# Side-chain swaps in a minibinder against an ACT domain-containing protein

Target, an ACT domain-containing protein from Actinomycetota: MPEAASGTLAVAVEARMEGGIYALNRFLMTLQGKRMPVRDLTVGMGPGESVVVALFECEPETARRYMALLSSLEDVREVREAGEVLEVALAATGEGWREAAVRAGVVAHKDGGTVVASGGPGAVEGWLRMLGDGVEDAIRLGPVARPGRGR

Starting minibinder, 65 residues: MIEKINEALETLQEFLPEIQEKFKKAIEKGEYYASLGEIKLPDFDIEFYKIGDKLKIVLRVKEKN

Here is the predicted structure of the unmutated complex.
Amino acid sequence: MPEAASGTLAVAVEARMEGGIYALNRFLMTLQGKRMPVRDLTVGMGPGESVVVALFECEPETARRYMALLSSLEDVREVREAGEVLEVALAATGEGWREAAVRAGVVAHKDGGTVVASGGPGAVEGWLRMLGDGVEDAIRLGPVARPGRGR
Amino acid sequence: MIEKINEALETLQEFLPEIQEKFKKAIEKGEYYASLGEIKLPDFDIEFYKIGDKLKIVLRVKEKN
Repeated sequence: MPEAASGTLAVAVEARMEGGIYALNRFLMTLQGKRMPVRDLTVGMGPGESVVVALFECEPETARRYMALLSSLEDVREVREAGEVLEVALAATGEGWREAAVRAGVVAHKDGGTVVASGGPGAVEGWLRMLGDGVEDAIRLGPVARPGRGR
Repeated sequence: MIEKINEALETLQEFLPEIQEKFKKAIEKGEYYASLGEIKLPDFDIEFYKIGDKLKIVLRVKEKN
């Protein structure tokens, strides 16, 4: 069995909240205070809403308990179990990125001097590995929850 | 693993005010993508970006190899 099985107990949770940095701090303090096993966390702070995607290393039943606790926070409007998560990567590269994207199974396009790629985390990692030298310059923006089902 | 997670979250919280100021300055420049900084340590990585009008924060706690 591949070593990829080491991350099989990850539950992705998406929380939507209002309030700026102080609301985010309270959210983070709750994760710490309850010792929630967050492995990865991504925050998108916009003008009227912030979205946090957290990967918990736990059983789904335990994750639902964490979700209930997070839902009780004053600034949190919605908490849902996210489905599949994506990785997004940015790379500055000149050659071969398109062919590598097809082979790796990622969606990629060029935006100015940057290539933006998205797909499953393993696929994006494979894409970066195929690029070679671009790996040192790559920026990874995941985890990001897919919009949609919510459960 | 819990100790690494707590350290990473504390570090993120400590840097949020500074990063928010950098984000405001990046908004004024008008570029769609900008790196606002990063914290890369043996136990965790935290990266900060401006993407459009959003501040994006990515935190990863590293596994033992």

In the starting model, binder strand 3 paired with the target strand running from Arg39 to Met45. Binder helix 1 lay along the target helix spanning Ile21 to Gln32 and the loop after it, while binder strands 1 and 2 reached target Leu90, Ile139 and Leu141. All structures and binding effects described here were computed, not measured. Each design was compared with the baseline, the best design up to that point.

## The binder sheet and the facing helices

The first design carried S35R in binder strand 1, where Ser35 had no persistent contact with the target. The swap was predicted to benefit binding and entered the baseline. The new arginine hydrogen-bonded to the backbone of target Ala138, although binder Arg60 stopped resting against target Arg140. Its length probably brought a hydrogen-bond donor within reach of a carbonyl too distant for serine.

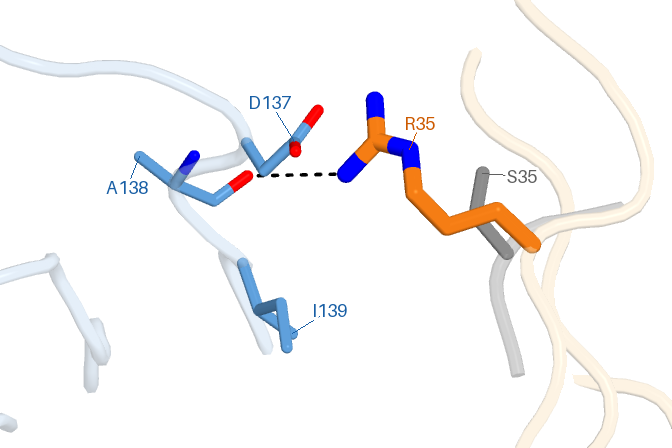
S35R beside target Asp137, Ala138 and Ile139, with the old side chain in gray, the new one in orange and target residues in blue. These views use one predicted model apiece and draw its polar contacts as dashes; a bond that most other predictions lack is treated as absent in the text.

I57L altered binder Ile57, which lay against target Val43 and shared backbone hydrogen bonding with it. Carrying this swap, the binder was predicted to bind far worse than the baseline. No reliable pose emerged; the β-branched shape of isoleucine may have supported both the strand and its fit.

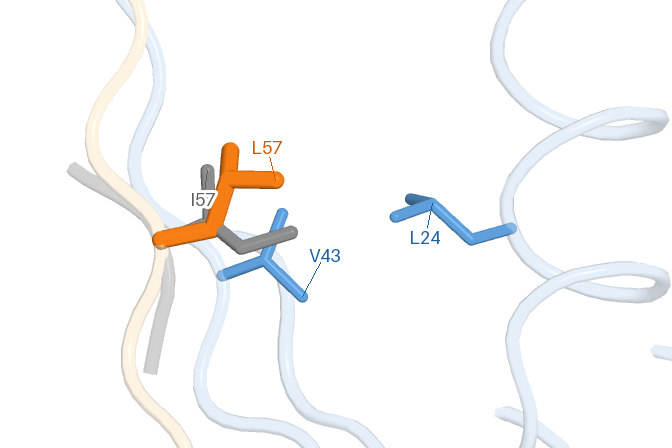
I57L with target Leu24 and Val43.

In binder helix 1, L12F replaced a leucine that leaned on target Leu28. With phenylalanine in place, the binder was expected to hold the target much more loosely. The complex could not be modelled with confidence, possibly because a rigid ring was too bulky between the helices.

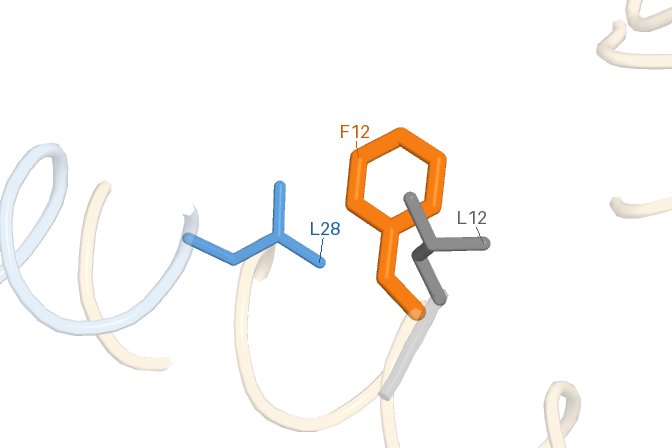
L12F near target Leu28, with the variant superimposed on the earlier design's pose.

Binder Asn6, changed by N6Y, only grazed target Gln32 and Arg35. This helix swap weakened predicted binding. Tyrosine settled against target Met29 and Gln32, but losses elsewhere included the bond from binder Arg35 to target Ala138, suggesting that accommodating the ring shifted the binder.

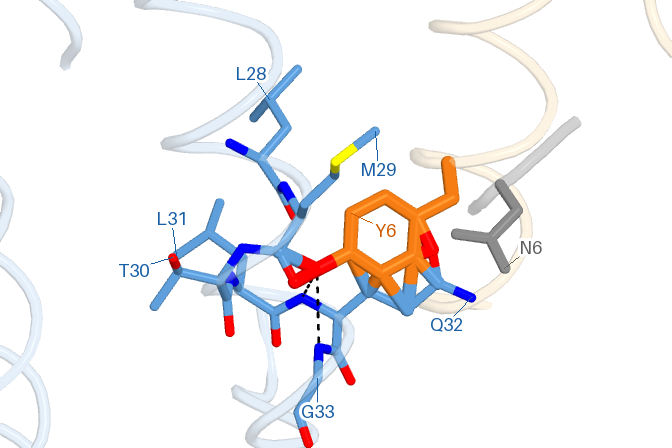
N6Y beside target Leu28 through Gly33, with the old binder superimposed on the new pose.

L55Q changed a leucine in binder strand 3 that met target Met45 through both backbone pairing and packing. Against the baseline, computed binding was weaker. Glutamine kept the pairing but lost the packing, probably because a polar amide was a poor partner for methionine.

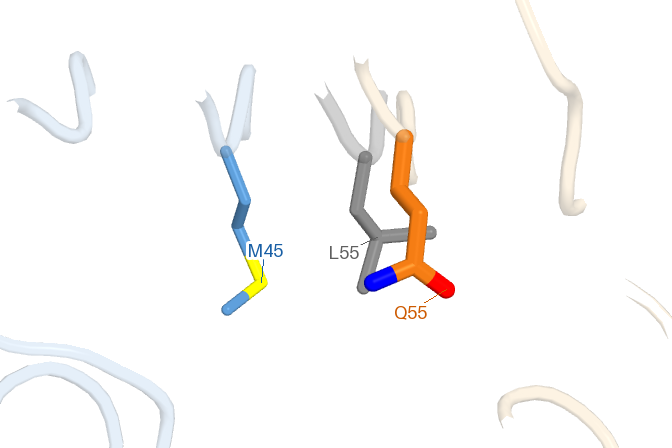
L55Q with target Met45.

I57W returned to binder Ile57, the strand partner of target Val43. The swap was predicted to be highly detrimental, and the binder could not be placed reliably. Bulk may have contributed, but the similar result with leucine pointed to a need for isoleucine's particular shape.

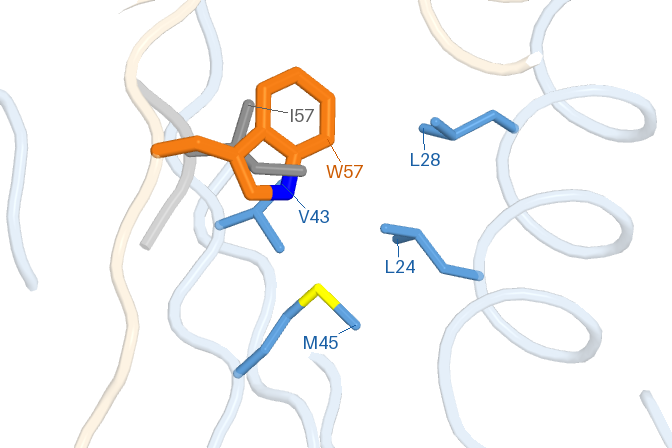
I57W among target Leu24, Leu28, Val43 and Met45.

## Polar helix positions and the sheet margins

Q20I replaced binder Gln20, a helix residue resting on target Ile21. The resulting design was predicted to bind like the baseline and was not kept. Isoleucine only brushed target Ile21 and Met45, apparently burying too little surface to matter.

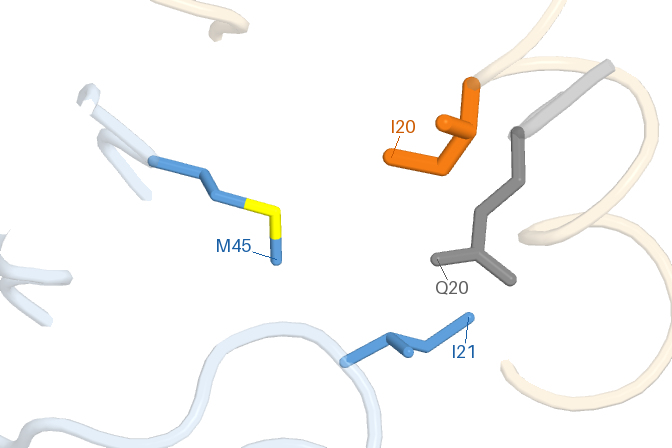
Q20I with target Ile21 and Met45.

E10S shortened binder Glu10, which lay against target Gln32. Once serine was introduced, the binder was modelled as binding more tightly, and the swap joined S35R in the baseline. Serine hydrogen-bonded to target Gln32, and binder Gln13 gained contact with target Asn25. A small, neutral hydroxyl may have suited the amide better than a carboxylate that was costly to shield from water.

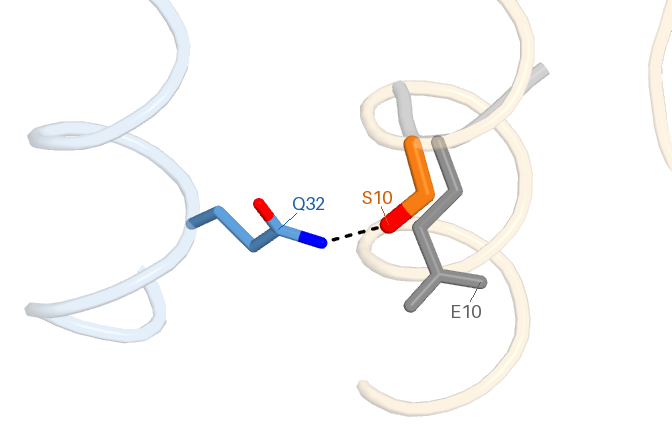
E10S with target Gln32.

In binder strand 2, I51M replaced an isoleucine in marginal contact with target Leu141. The swap weakened computed binding. Methionine did pack against that leucine, but binder Leu59 lost its packing with target Leu41. A flexible, unbranched side chain may have supported the sheet less well.

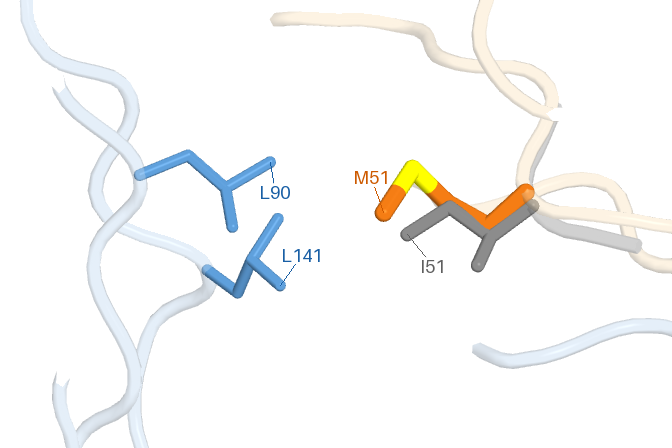
I51M with target Leu90 and Leu141.

E63I removed a binder loop glutamate that formed a salt bridge with target Arg39 while lying near the like charge of target Glu57. Relative to the baseline, predicted binding was far weaker. Isoleucine scarcely reached the arginine, and binder Gln13 lost its hydrogen bond to target Gln32. Losing the salt bridge probably outweighed any relief of repulsion.

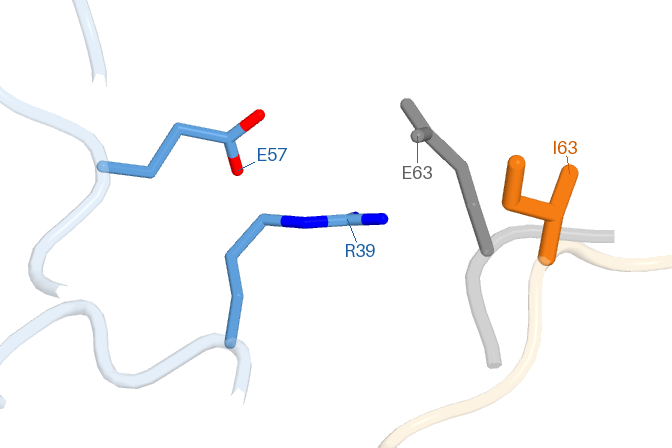
E63I with target Arg39 and Glu57.

## Along the binder helix

I5S replaced binder Ile5, which sat against target Pro37 and Val38. The swap was predicted to favor binding and was carried forward with S35R and E10S. Serine stayed in contact with target Val38 and hydrogen-bonded to the backbone of target Met36 and Val38. The loop's available backbone groups plausibly suited a small hydroxyl.

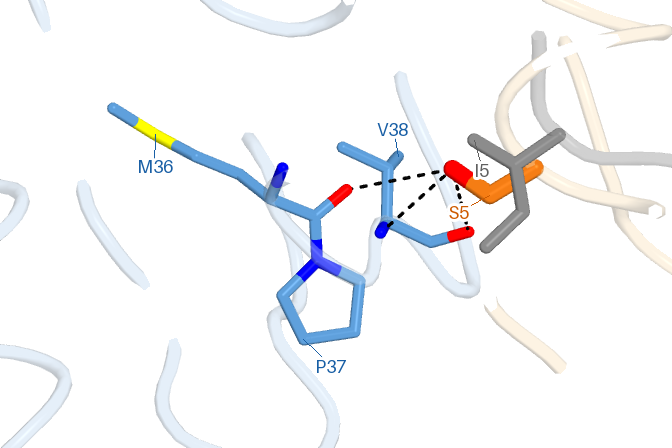
I5S beside target Met36, Pro37 and Val38.

Q20I was applied again on this baseline, where binder Gln20 still touched target Ile21. The design was expected to bind about as well as the baseline and was set aside. Isoleucine now packed against target Ile21 and Met45, suggesting that added nonpolar contact here was worth little.

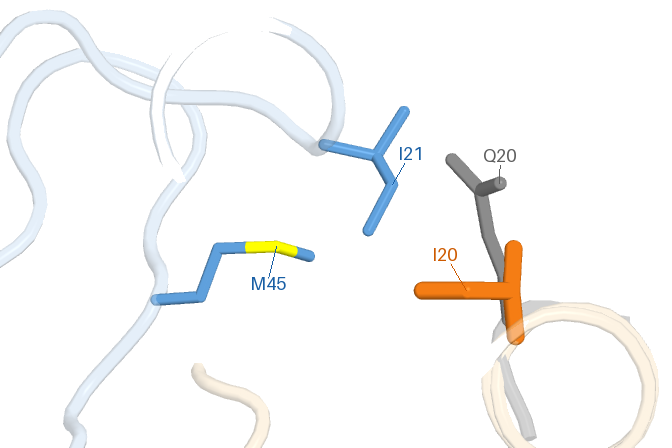
Q20I on the updated baseline, with target Ile21 and Met45.

Q13V changed binder Gln13, which contacted target Leu28 and Met29 and hydrogen-bonded to target Gln32. With valine installed, modelled binding remained much as before, and the baseline stood. Valine kept the packing but not the hydrogen bond; a new bond from binder Asn6 to target Gln32 may have compensated.

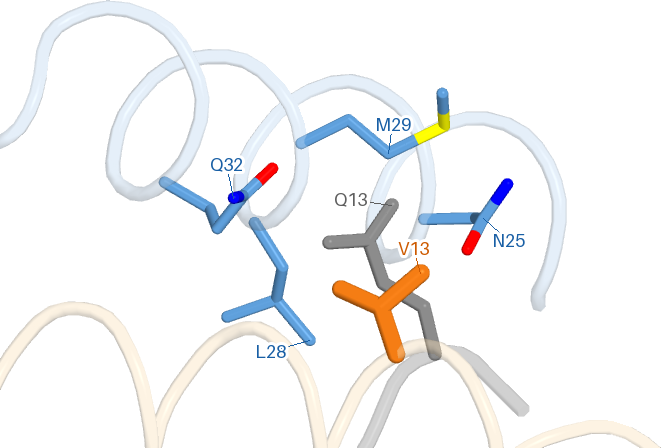
Q13V with target Asn25, Leu28, Met29 and Gln32.

L12M revisited binder Leu12, the neighbor of target Leu28. This swap left predicted binding essentially unchanged and was not retained. Methionine reached target Leu28 and Leu41, while binder Leu59 lost its packing with the latter. A flexible chain apparently fitted where phenylalanine had not, but merely traded contacts.

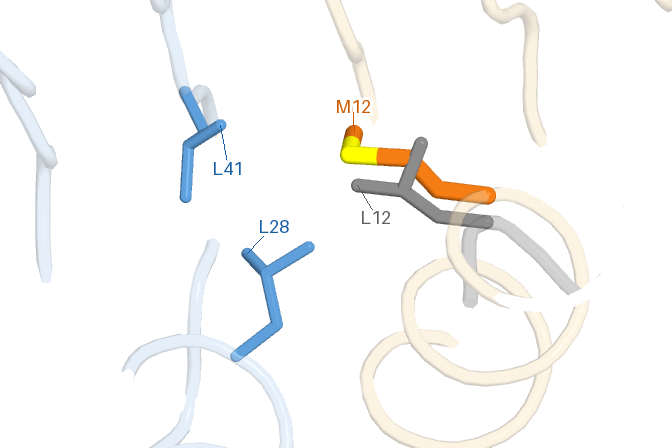
L12M with target Leu28 and Leu41.

I2Y replaced binder Ile2, which rested against target Arg35. Compared with the baseline, computed binding was about equivalent, so isoleucine stayed. Tyrosine made the same contact, although binder Ser5 lost its bond to target Met36. The helix end probably had room for either side chain.

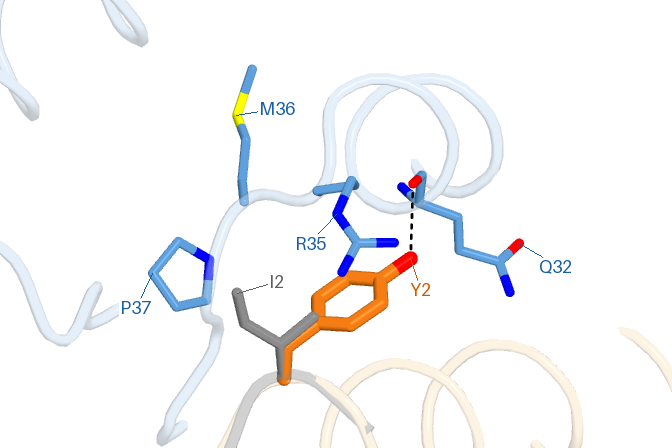
I2Y with target Gln32, Arg35, Met36 and Pro37.

## The loop before binder strand 1

Y32K changed binder Tyr32, a loop residue without a stable target contact. The swap was predicted to improve binding and was adopted. Lysine lay against target Asp111 and formed a salt bridge with it, and binder Tyr33 gained packing and a hydrogen bond with the same aspartate. Charge pairing probably anchored this edge, outweighing the loss of binder Ser5's hydrogen bonds to the target loop.

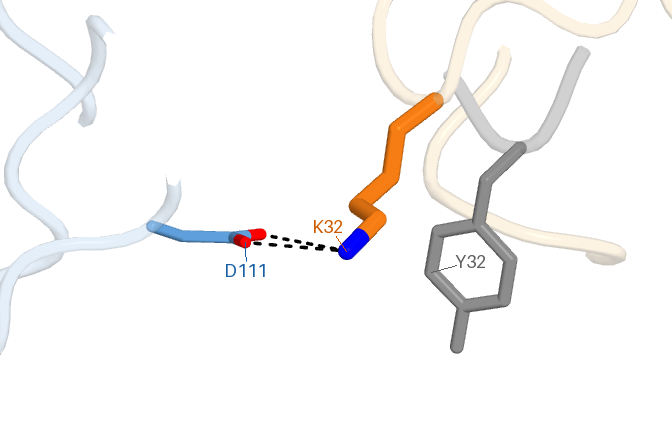
Y32K with target Asp111.

## The whole interface

The best design combined I5S, E10S, Y32K and S35R and was predicted, with a confidently modelled interface, to bind far better than the start.

Its sequence: MIEKSNEALSTLQEFLPEIQEKFKKAIEKGEKYARLGEIKLPDFDIEFYKIGDKLKIVLRVKEKN

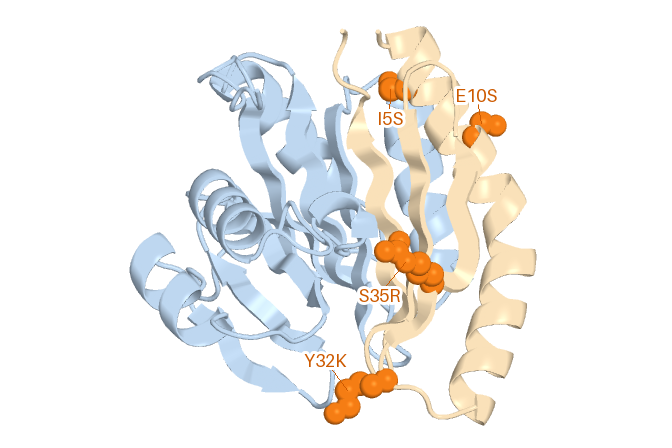
The final complex, with the target in pale blue, the binder in pale orange and side chains that differ from the start as orange spheres.

The predictions favored a binder that paired strand 3 with target Arg39 to Met45 and covered the target helix with binder Leu9, Leu12 and Leu16. In this core, they preferred isoleucine at binder position 57, leucine over glutamine at 55, isoleucine over methionine at 51, and leucine or methionine at 12.

Around the core, they favored long cationic side chains at binder positions 32 and 35, facing target Asp111 and the backbone around target Asp137 and Ala138, respectively. Serine was preferred at binder positions 5 and 10, and glutamate over isoleucine at 63. None of these three showed a steady contact in the final model, so their roles remained less certain. Binder positions 2, 13 and 20 tolerated the swaps tried, without gain.

The changes to avoid, according to the predictions, were aromatic rings at binder positions 6 and 12, reshaping binder Ile57, making binder Leu55 polar, and removing the acid near target Arg39.